Design review of a nanobody against a GFA family protein

Target, a GFA family protein from Actinomycetota: MSEPFLSVAQCHCTNCKKISGGTGTVNGRVPREAIRVLAGDQLLRTFQPTEGTAKTFCSGCGSNLFGGGWPASKQASVRLSAIDSPVEDKPESHIFVRSAAPWETLPDDGIPRYEVRPSS

Starting nanobody, numbered sequentially rather than by an antibody scheme: QVQLVESGGGLVQPGGSLRLSCAASGFTFSTADMGWFRQDPGKEREFVAALRSRDGRTAYADSVKGRFTISRDNAKNTLYLQMNNPKPEDTAVYYCARLYLIHLPGGGILIPYWGQGTQVTVSS

Co-folded model of the target and the binder:
């Protein structure tokens, strides 16, 4: 058992740019049961965009927390920016790079870039 | 690889005391946030206690406040749960966990790793 995430990707899609207010979101995929809400569930709000998966955020502070269909889906996404504990995991890929912001140059980080997402 | 091994469980009388240990390896223990959970057969695991490494802040389930104390020894890579004045309702399998705290006031957590558990039985 190595890392908390099944996979980690930076998503450059239009929805992820808008919810981040920047170049997109860095998302860690996890089994649904790995996410536990012990208190504060009254602060959770969900936004369902016209296209894409629901975004769960904190109504108290505005932080985007979960995606990937949580809590209904067997797997979910956690935004790495929402984790207060130390996390050293890094993206393994860039996805939806066809939608990357015109004001940024994609990092020369040597990881795969996908116009949409990995074929499979 | 991450390993969490609980020990110290057993039979204890109400009003007595018991200390659980969790030996950790495969990650930097001194900076990790850690916690204890417990589970009755057929039920979901419930939160018992958490310890934030950065400042030592603790949190406890209401049912154990004032009776249980979470602590750590970074030199031994060991997490502890001191169980004072246990009650029959504290009977459960106790699990050690590495936590990732999520920025949700009140307590969002990500729990990627669990120990195997140690049985605590409080005689009635």
């Amino acid at each position: 058992m190595s890392e908390p995430f099944l996979s980690v990707a930076q998503c450059h899609c239009t929805n992820c740019k808008k919810i981040s207010g920047g170049t997109g979101t860095v998302n860690g995929r996890v089994p649904r049961e790995a996410i536990r809400v012990l208190a504060g569930d009254q602060l959770l709000r969900t936004f369902q965009p016209t296209e894409g998966t629901a975004k769960t955020f904190c109504s108290g502070c505005g932080s985007n927390l979960f995606g990937g269909g949580w809590p209904a889906s067997k797997q979910a996404s956690v935004r790495l920016s929402a984790i207060d504990s130390p996390v050293e995991d890094k993206p393994e890929s860039h996805i939806f790079v066809r939608s990357a912001a015109p004001w940024e140059t994609l990092p020369d980080d040597g990881i795969p870039r996908y116009e949409v997402r990995p074929s499979s | 690889q991450v390993q969490l091994v609980e020990s110290g469980g057993g039979l204890v009388q109400p009003g007595g005391s018991l200390r659980l240990s969790c030996a950790a390896s495969g990650f930097t223990f001194s900076t990790a946030d850690m916690g204890w959970f417990r589970q009755d057969p057929g039920k979901e695991r419930e939160f018992v206690a958490a310890l934030r490494s950065r400042d030592g802040r603790t949190a406890y389930a209401d049912s154990v406040k004032g009776r249980f104390t979470i602590s750590r020894d970074n030199a031994k890579n060991t997490l502890y749960l001191q169980m004072n004045n246990p009650k029959p309702e504290d009977t459960a399998v106790y699990y050690c966990a590495r936590l990732y705290l999520i920025h949700l006031p009140g307590g969002g957590i990500l729990i990627p790793y669990w120990g195997q558990g140690t049985q605590v039985t409080v005689s009635s």

All structures and binding effects described here were computed by a prediction model, and none was measured at the bench.

Trial 1. The starting design, the first template, received asparagine in place of Asp33, phenylalanine in place of Tyr100 and serine in place of Pro105. Asp33, in CDR1, had hydrogen-bonded to target Ser85. In CDR3, Tyr100 had rested on target Pro4, Ile83, Ser85 and Val87, and Pro105 on Leu43 and Cys58. The combination was predicted to weaken binding. Phe100 kept most of the packing, but Asn33 lost the hydrogen bond and Ser105 only grazed Leu43. Either loss could have been responsible.

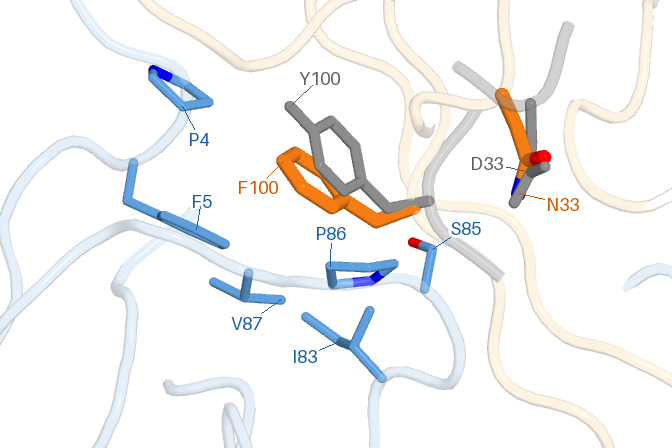
Phenylalanine at 100 and asparagine at 33 near target Pro4, Ile83, Ser85 and Val87, with old side chains gray, new ones orange and target residues blue. Throughout, dashed lines are the polar contacts of just the one model drawn; the text goes by what most predictions agree on, which may be fewer bonds.

Trial 2. Tyrosine went in place of Leu101, a CDR3 residue whose backbone hydrogen-bonded to target Asp84 and Ser85. This design ranked lower. Tyr101 made the same bonds, so the contacts did not explain the drop.

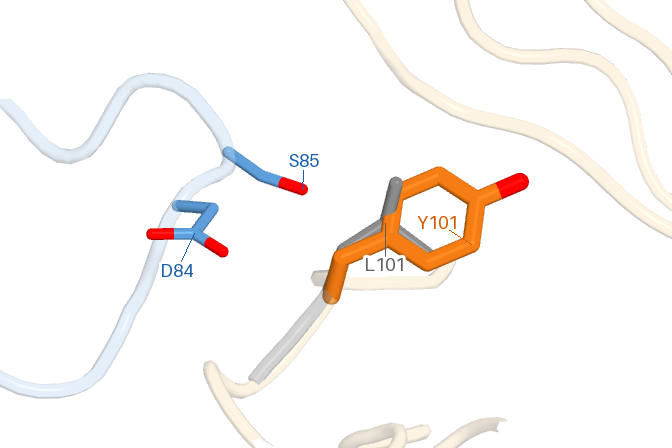
Tyrosine at 101 beside target Asp84 and Ser85.

Trial 3. Arginine in place of Leu101 was paired with valine in place of Ile111, which had bonded backbone to backbone with target Ala34 and leaned on Arg36. Predicted binding was essentially unchanged, and the template stayed. Val111 preserved both contacts. Arg101 added packing and a hydrogen bond at target Asp84, but no salt bridge despite the opposite charges.

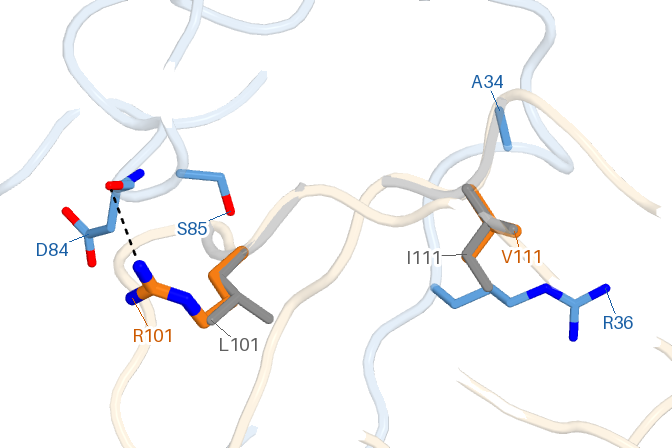
Arginine at 101 and valine at 111 with target Ala34, Arg36, Asp84 and Ser85.

Trial 4. Phenylalanine was put in place of both Ile111 and Tyr113, the latter having touched target Glu3 and hydrogen-bonded to the backbone of Ser2 and Glu3. The pair was computed to be unfavorable. Phe111 packed on target Ala34 instead of Arg36, while Phe113 lay along the target's first four residues without hydrogen bonds. A poor fit at 111 or the missing hydroxyl at 113 may have been the cost.

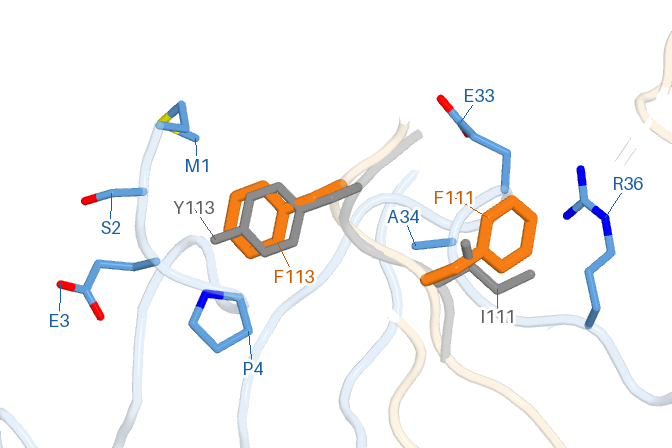
Phenylalanines at 111 and 113 with target Met1 to Pro4, Ala34 and Arg36.

Trial 5. Tyrosine in place of Leu101, by target Asp84 and Ser85, came together with valine in place of Ile111, by Ala34 and Arg36. The design ranked level with the template and was not kept. Contacts at both positions were unchanged. Since Tyr101 alone had ranked lower, Val111 may have compensated.

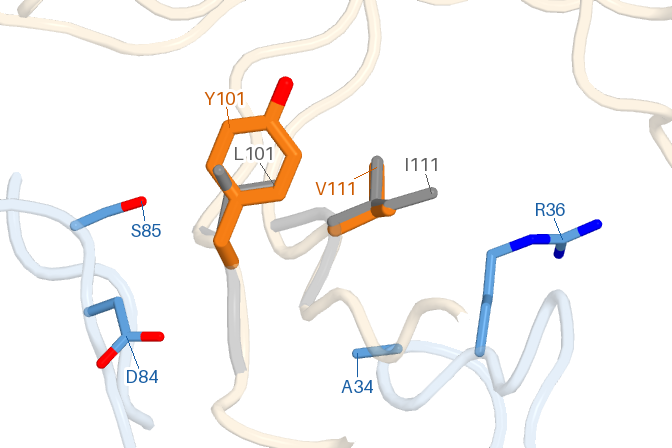
Tyrosine at 101 and valine at 111 with target Ala34, Arg36, Asp84 and Ser85.

Trial 6. The mutations were leucine in place of Arg54, a CDR2 residue that just brushed target Asp84, and tryptophan in place of Ile109, which paired with the backbone of target Arg36 and packed against Arg36 and Leu38. Predicted binding hardly moved, and neither was retained. Leu54 made no lasting contact, while Trp109 kept the backbone bond and Leu38. In this pose, position 109 apparently had room for a large ring.

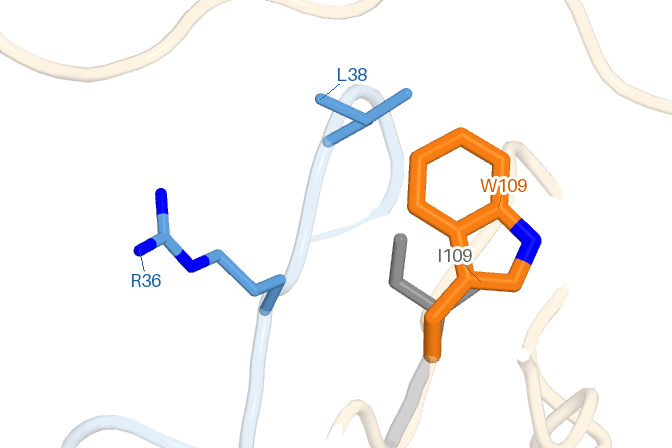
Tryptophan at 109 beside target Arg36 and Leu38.

Trial 7. Methionine in place of Leu101, the backbone partner of target Asp84 and Ser85, accompanied valine in place of Gly108, which had scarcely reached target Arg36. Together they were predicted to strengthen binding, and this design became the template. Met101 kept only the Asp84 bond, while Val108 paired with the backbone of target Leu38 and Ala39 and packed on Leu38. The pose shifted, and CDR3 appeared to slip by one residue. Binder Ile109 now faced target Val37 and Phe66, Ile111 faced Val78, and Pro112 lay on Ala34 and Arg36. Valine favors an extended backbone and plausibly stabilized this pairing, though neither mutation was tested alone.

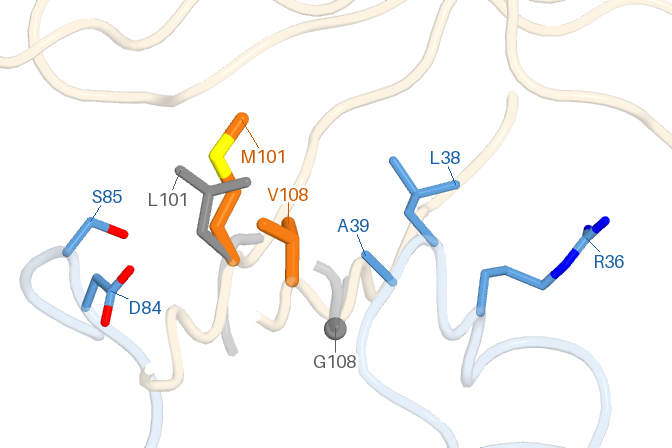
Methionine at 101 and valine at 108 with target Arg36, Leu38, Ala39, Asp84 and Ser85.

Trial 8. Valine was tried in place of Gly106, a CDR3 residue in light contact with target Ala39, Gly40, Gln42 and Leu43. By the model, the result was far less likely to bind. Val106 reached target Leu44, but the pose moved and binder Tyr100 lost target Phe5 and Asp89. The loop probably needed glycine's small size or backbone freedom here.

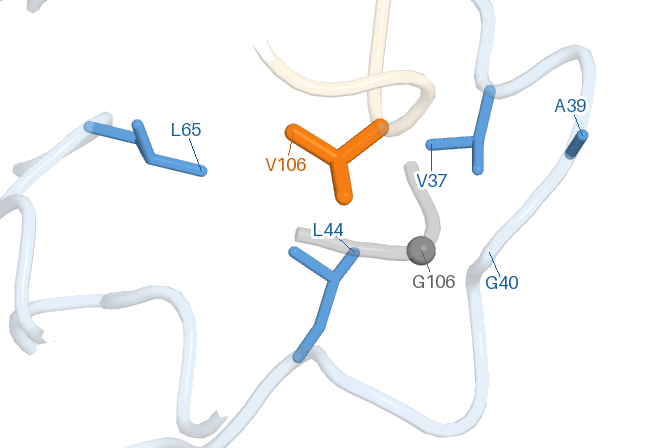
Valine at 106 near target Ala39, Gly40 and Leu44, with the old binder laid onto the new pose.

Trial 9. Methionine went in place of Ile102, which sat against target Phe66, Ala82 and Ile83, and phenylalanine in place of Pro112, which covered Ala34 and Arg36. The design ranked much lower. Met102 extended to target Leu65 and Val78, whereas Phe112 abandoned both of proline's partners for Pro4. The ring may have disturbed the end of the paired segment, or flexible methionine may have fitted less snugly than isoleucine.

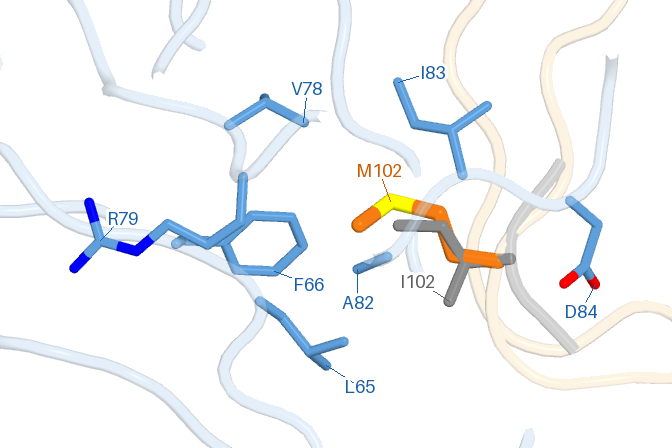
Methionine at 102 among target Leu65, Phe66, Val78, Ala82 and Ile83.

Trial 10. Glutamate was placed at Ile111, in place of a side chain that packed against target Val78. This was computed to be strongly unfavorable. The pose changed, and Glu111 left Val78 for a salt bridge with target Arg36. A charge was presumably unwelcome at the hydrophobic site, and an exposed ion pair did not repay the lost packing.

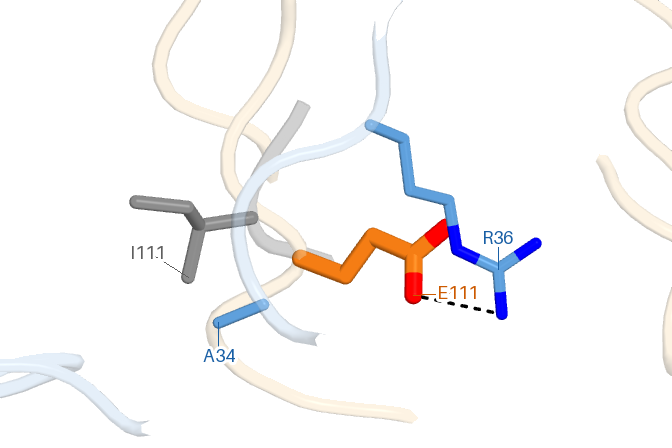
Glutamate at 111 near target Ala34 and Arg36, with the old binder laid onto the new pose.

Trial 11. Isoleucine went in place of Val108, which paired with target Leu38 and Ala39 and rested on Leu38. The mutant was predicted to bind better and became the template. Ile108 had the same partners, so the contacts offered no clear explanation. Its extra carbon may have covered Leu38 more fully while preserving the beta-branched shape.

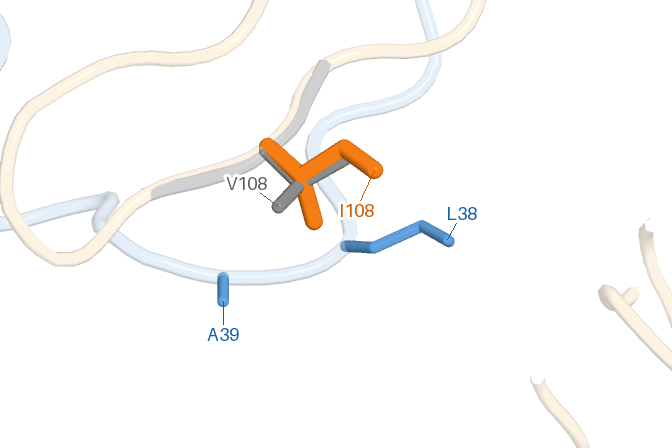
Isoleucine at 108 beside target Leu38 and Ala39.

Trial 12. This trial combined leucine in place of Tyr100, asparagine in place of His103 and tryptophan in place of Gly106. Tyr100 had covered target Pro4, Phe5, Ile83 and Val87, His103 had packed on and hydrogen-bonded to Asp84, and Gly106 had skimmed Ala39, Gly40, Gln42 and Leu43. The set was predicted to weaken binding sharply. Leu100 reached only target Ser85 and Val87, Asn103 kept just a backbone bond, and Trp106 merely grazed Leu38. Any could have contributed, though the loss of glycine echoed trial 8.

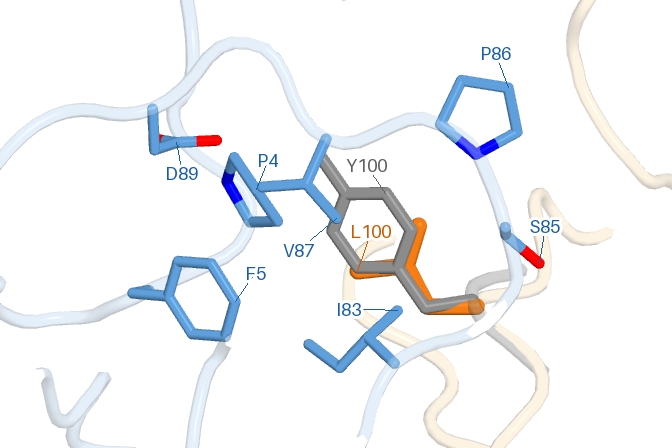
Leucine at 100 with target Pro4, Phe5, Ile83, Ser85 and Val87.

Trial 13. Leucine was put in place of Ile109, which nestled against target Val37 and Phe66. The design ranked far below the template. The pose shifted, and Leu109 bonded to the backbone of target Arg36 and packed on Leu38, much as Ile109 had at the start. Branching close to the backbone seemed to matter for holding the newer arrangement, although the older one had tolerated tryptophan.

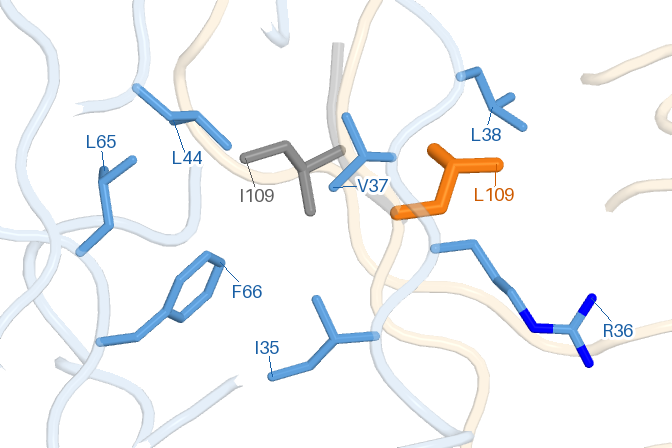
Leucine at 109 with target Arg36, Val37, Leu38 and Phe66.

Trial 14. Alanine in place of Gly107, loosely adjacent to target Ala39, Gly40 and Leu43, was joined by serine in place of Tyr113, which lay on Pro4. The pair was computed to be neutral and was not carried forward. Ala107 stayed loosely placed, and Ser113 hardly met the target's N-terminus, suggesting that this template depended little on the ring.

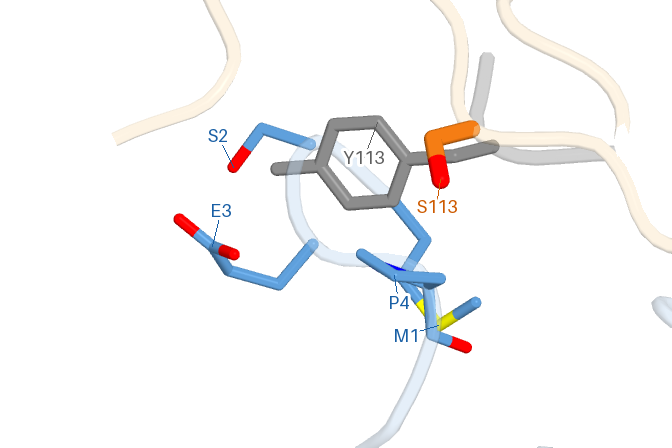
Serine at 113 near target Met1 to Pro4.

Trial 15. Methionine went in place of Leu104, which packed on target Leu43, Cys58 and Leu65, and phenylalanine in place of Ile111, which packed on Ile35 and Val78. The design was predicted to bind much worse. Met104 traded Leu43 and Leu65 for Leu44, and Phe111 lost both partners, making only a backbone bond with target Ala34. As in trial 4, a ring at 111 may have fitted badly, but it was again not isolated.

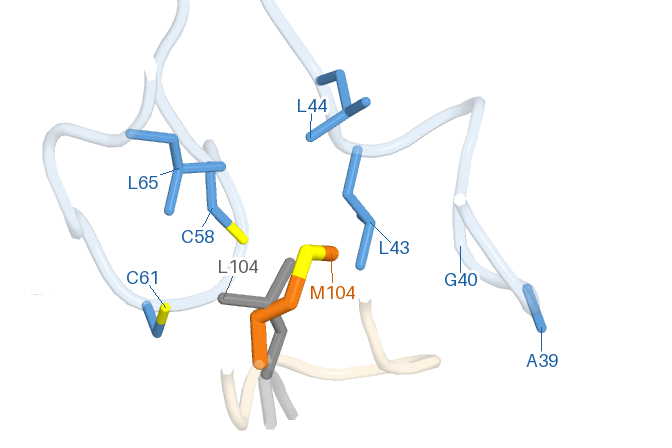
Methionine at 104 among target Leu43, Leu44, Cys58 and Leu65.

Trial 16. Tryptophan was tried in place of Tyr113, whose only partner was target Pro4. The ranking stayed about the same, as did the template. Trp113 spread over target Met1, Glu3, Pro4 and Phe5 and hydrogen-bonded to the backbone there. Contacts with a probably mobile chain end may have been worth little, or been offset by losses elsewhere.

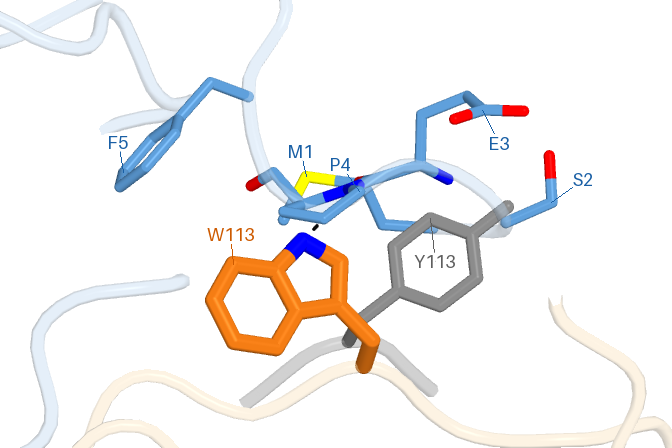
Tryptophan at 113 along target Met1 to Phe5.

Trial 17. The mutations were glutamate in place of His103, valine in place of Ile108 and valine in place of Pro112. His103 had bonded to and packed on target Asp84, Ile108 had paired with Leu38 and Ala39, and Pro112 had rested on Ala34 and Arg36. By the model, this design was more likely to bind, and it became the template. Val108 kept the same partners, and Glu103 kept the packing and backbone bond despite bringing a like charge near Asp84. Val112 gained a backbone bond to Ala34, plausibly through the amide hydrogen that proline lacks. That was the likeliest benefit, but the three mutations were not separated.

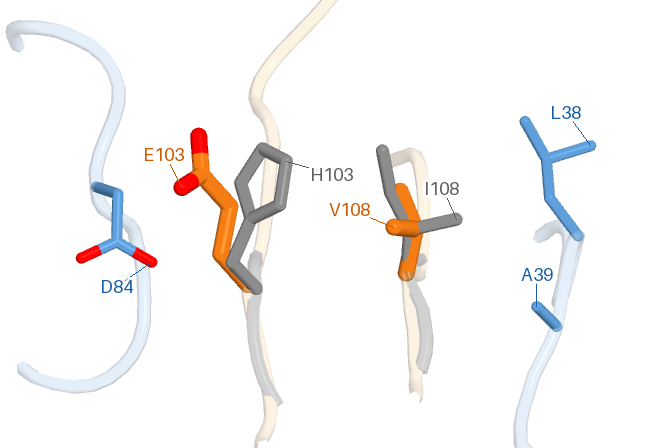
Glutamate at 103 and valine at 108 with target Leu38, Ala39 and Asp84.

The design from trial 17 was the best overall and ranked far above the start, with a confidently predicted interface. It carried Met101, Glu103, Val108 and Val112.

Final sequence: QVQLVESGGGLVQPGGSLRLSCAASGFTFSTADMGWFRQDPGKEREFVAALRSRDGRTAYADSVKGRFTISRDNAKNTLYLQMNNPKPEDTAVYYCARLYMIELPGGVILIVYWGQGTQVTVSS

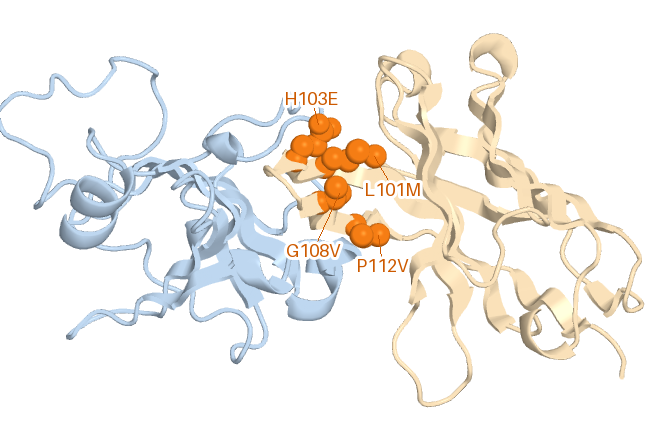
The final complex, with the target pale blue, the binder pale orange and side chains that differ from the start as orange spheres.

The predictions favored a CDR3 running as a strand beside target residues 34 to 39, with binder Val108, Leu110 and Val112 making backbone bonds to Leu38 and Ala39, Arg36, and Ala34, respectively. Position 108 suited valine or isoleucine. The intervening side chains fitted best as isoleucines, 109 against target Val37, Leu44 and Phe66, and 111 against Ile35 and Val78.

Earlier in the loop, the best-ranked design kept an aromatic Tyr100 over target Pro4, Phe5, Ile83 and Val87, with aliphatic Ile102 on Phe66 and Ile83 and Leu104 on Cys58 and Leu65, although these were only ever changed in combinations. Binder positions 101 and 103 held target Asp84 largely through their backbones, and extra contacts from 113 brought no predicted gain. The predictions argued most clearly against replacing Gly106 with a bulky residue, putting leucine at 109 or placing a negative charge at 111, and less directly against phenylalanine at 111 or 112.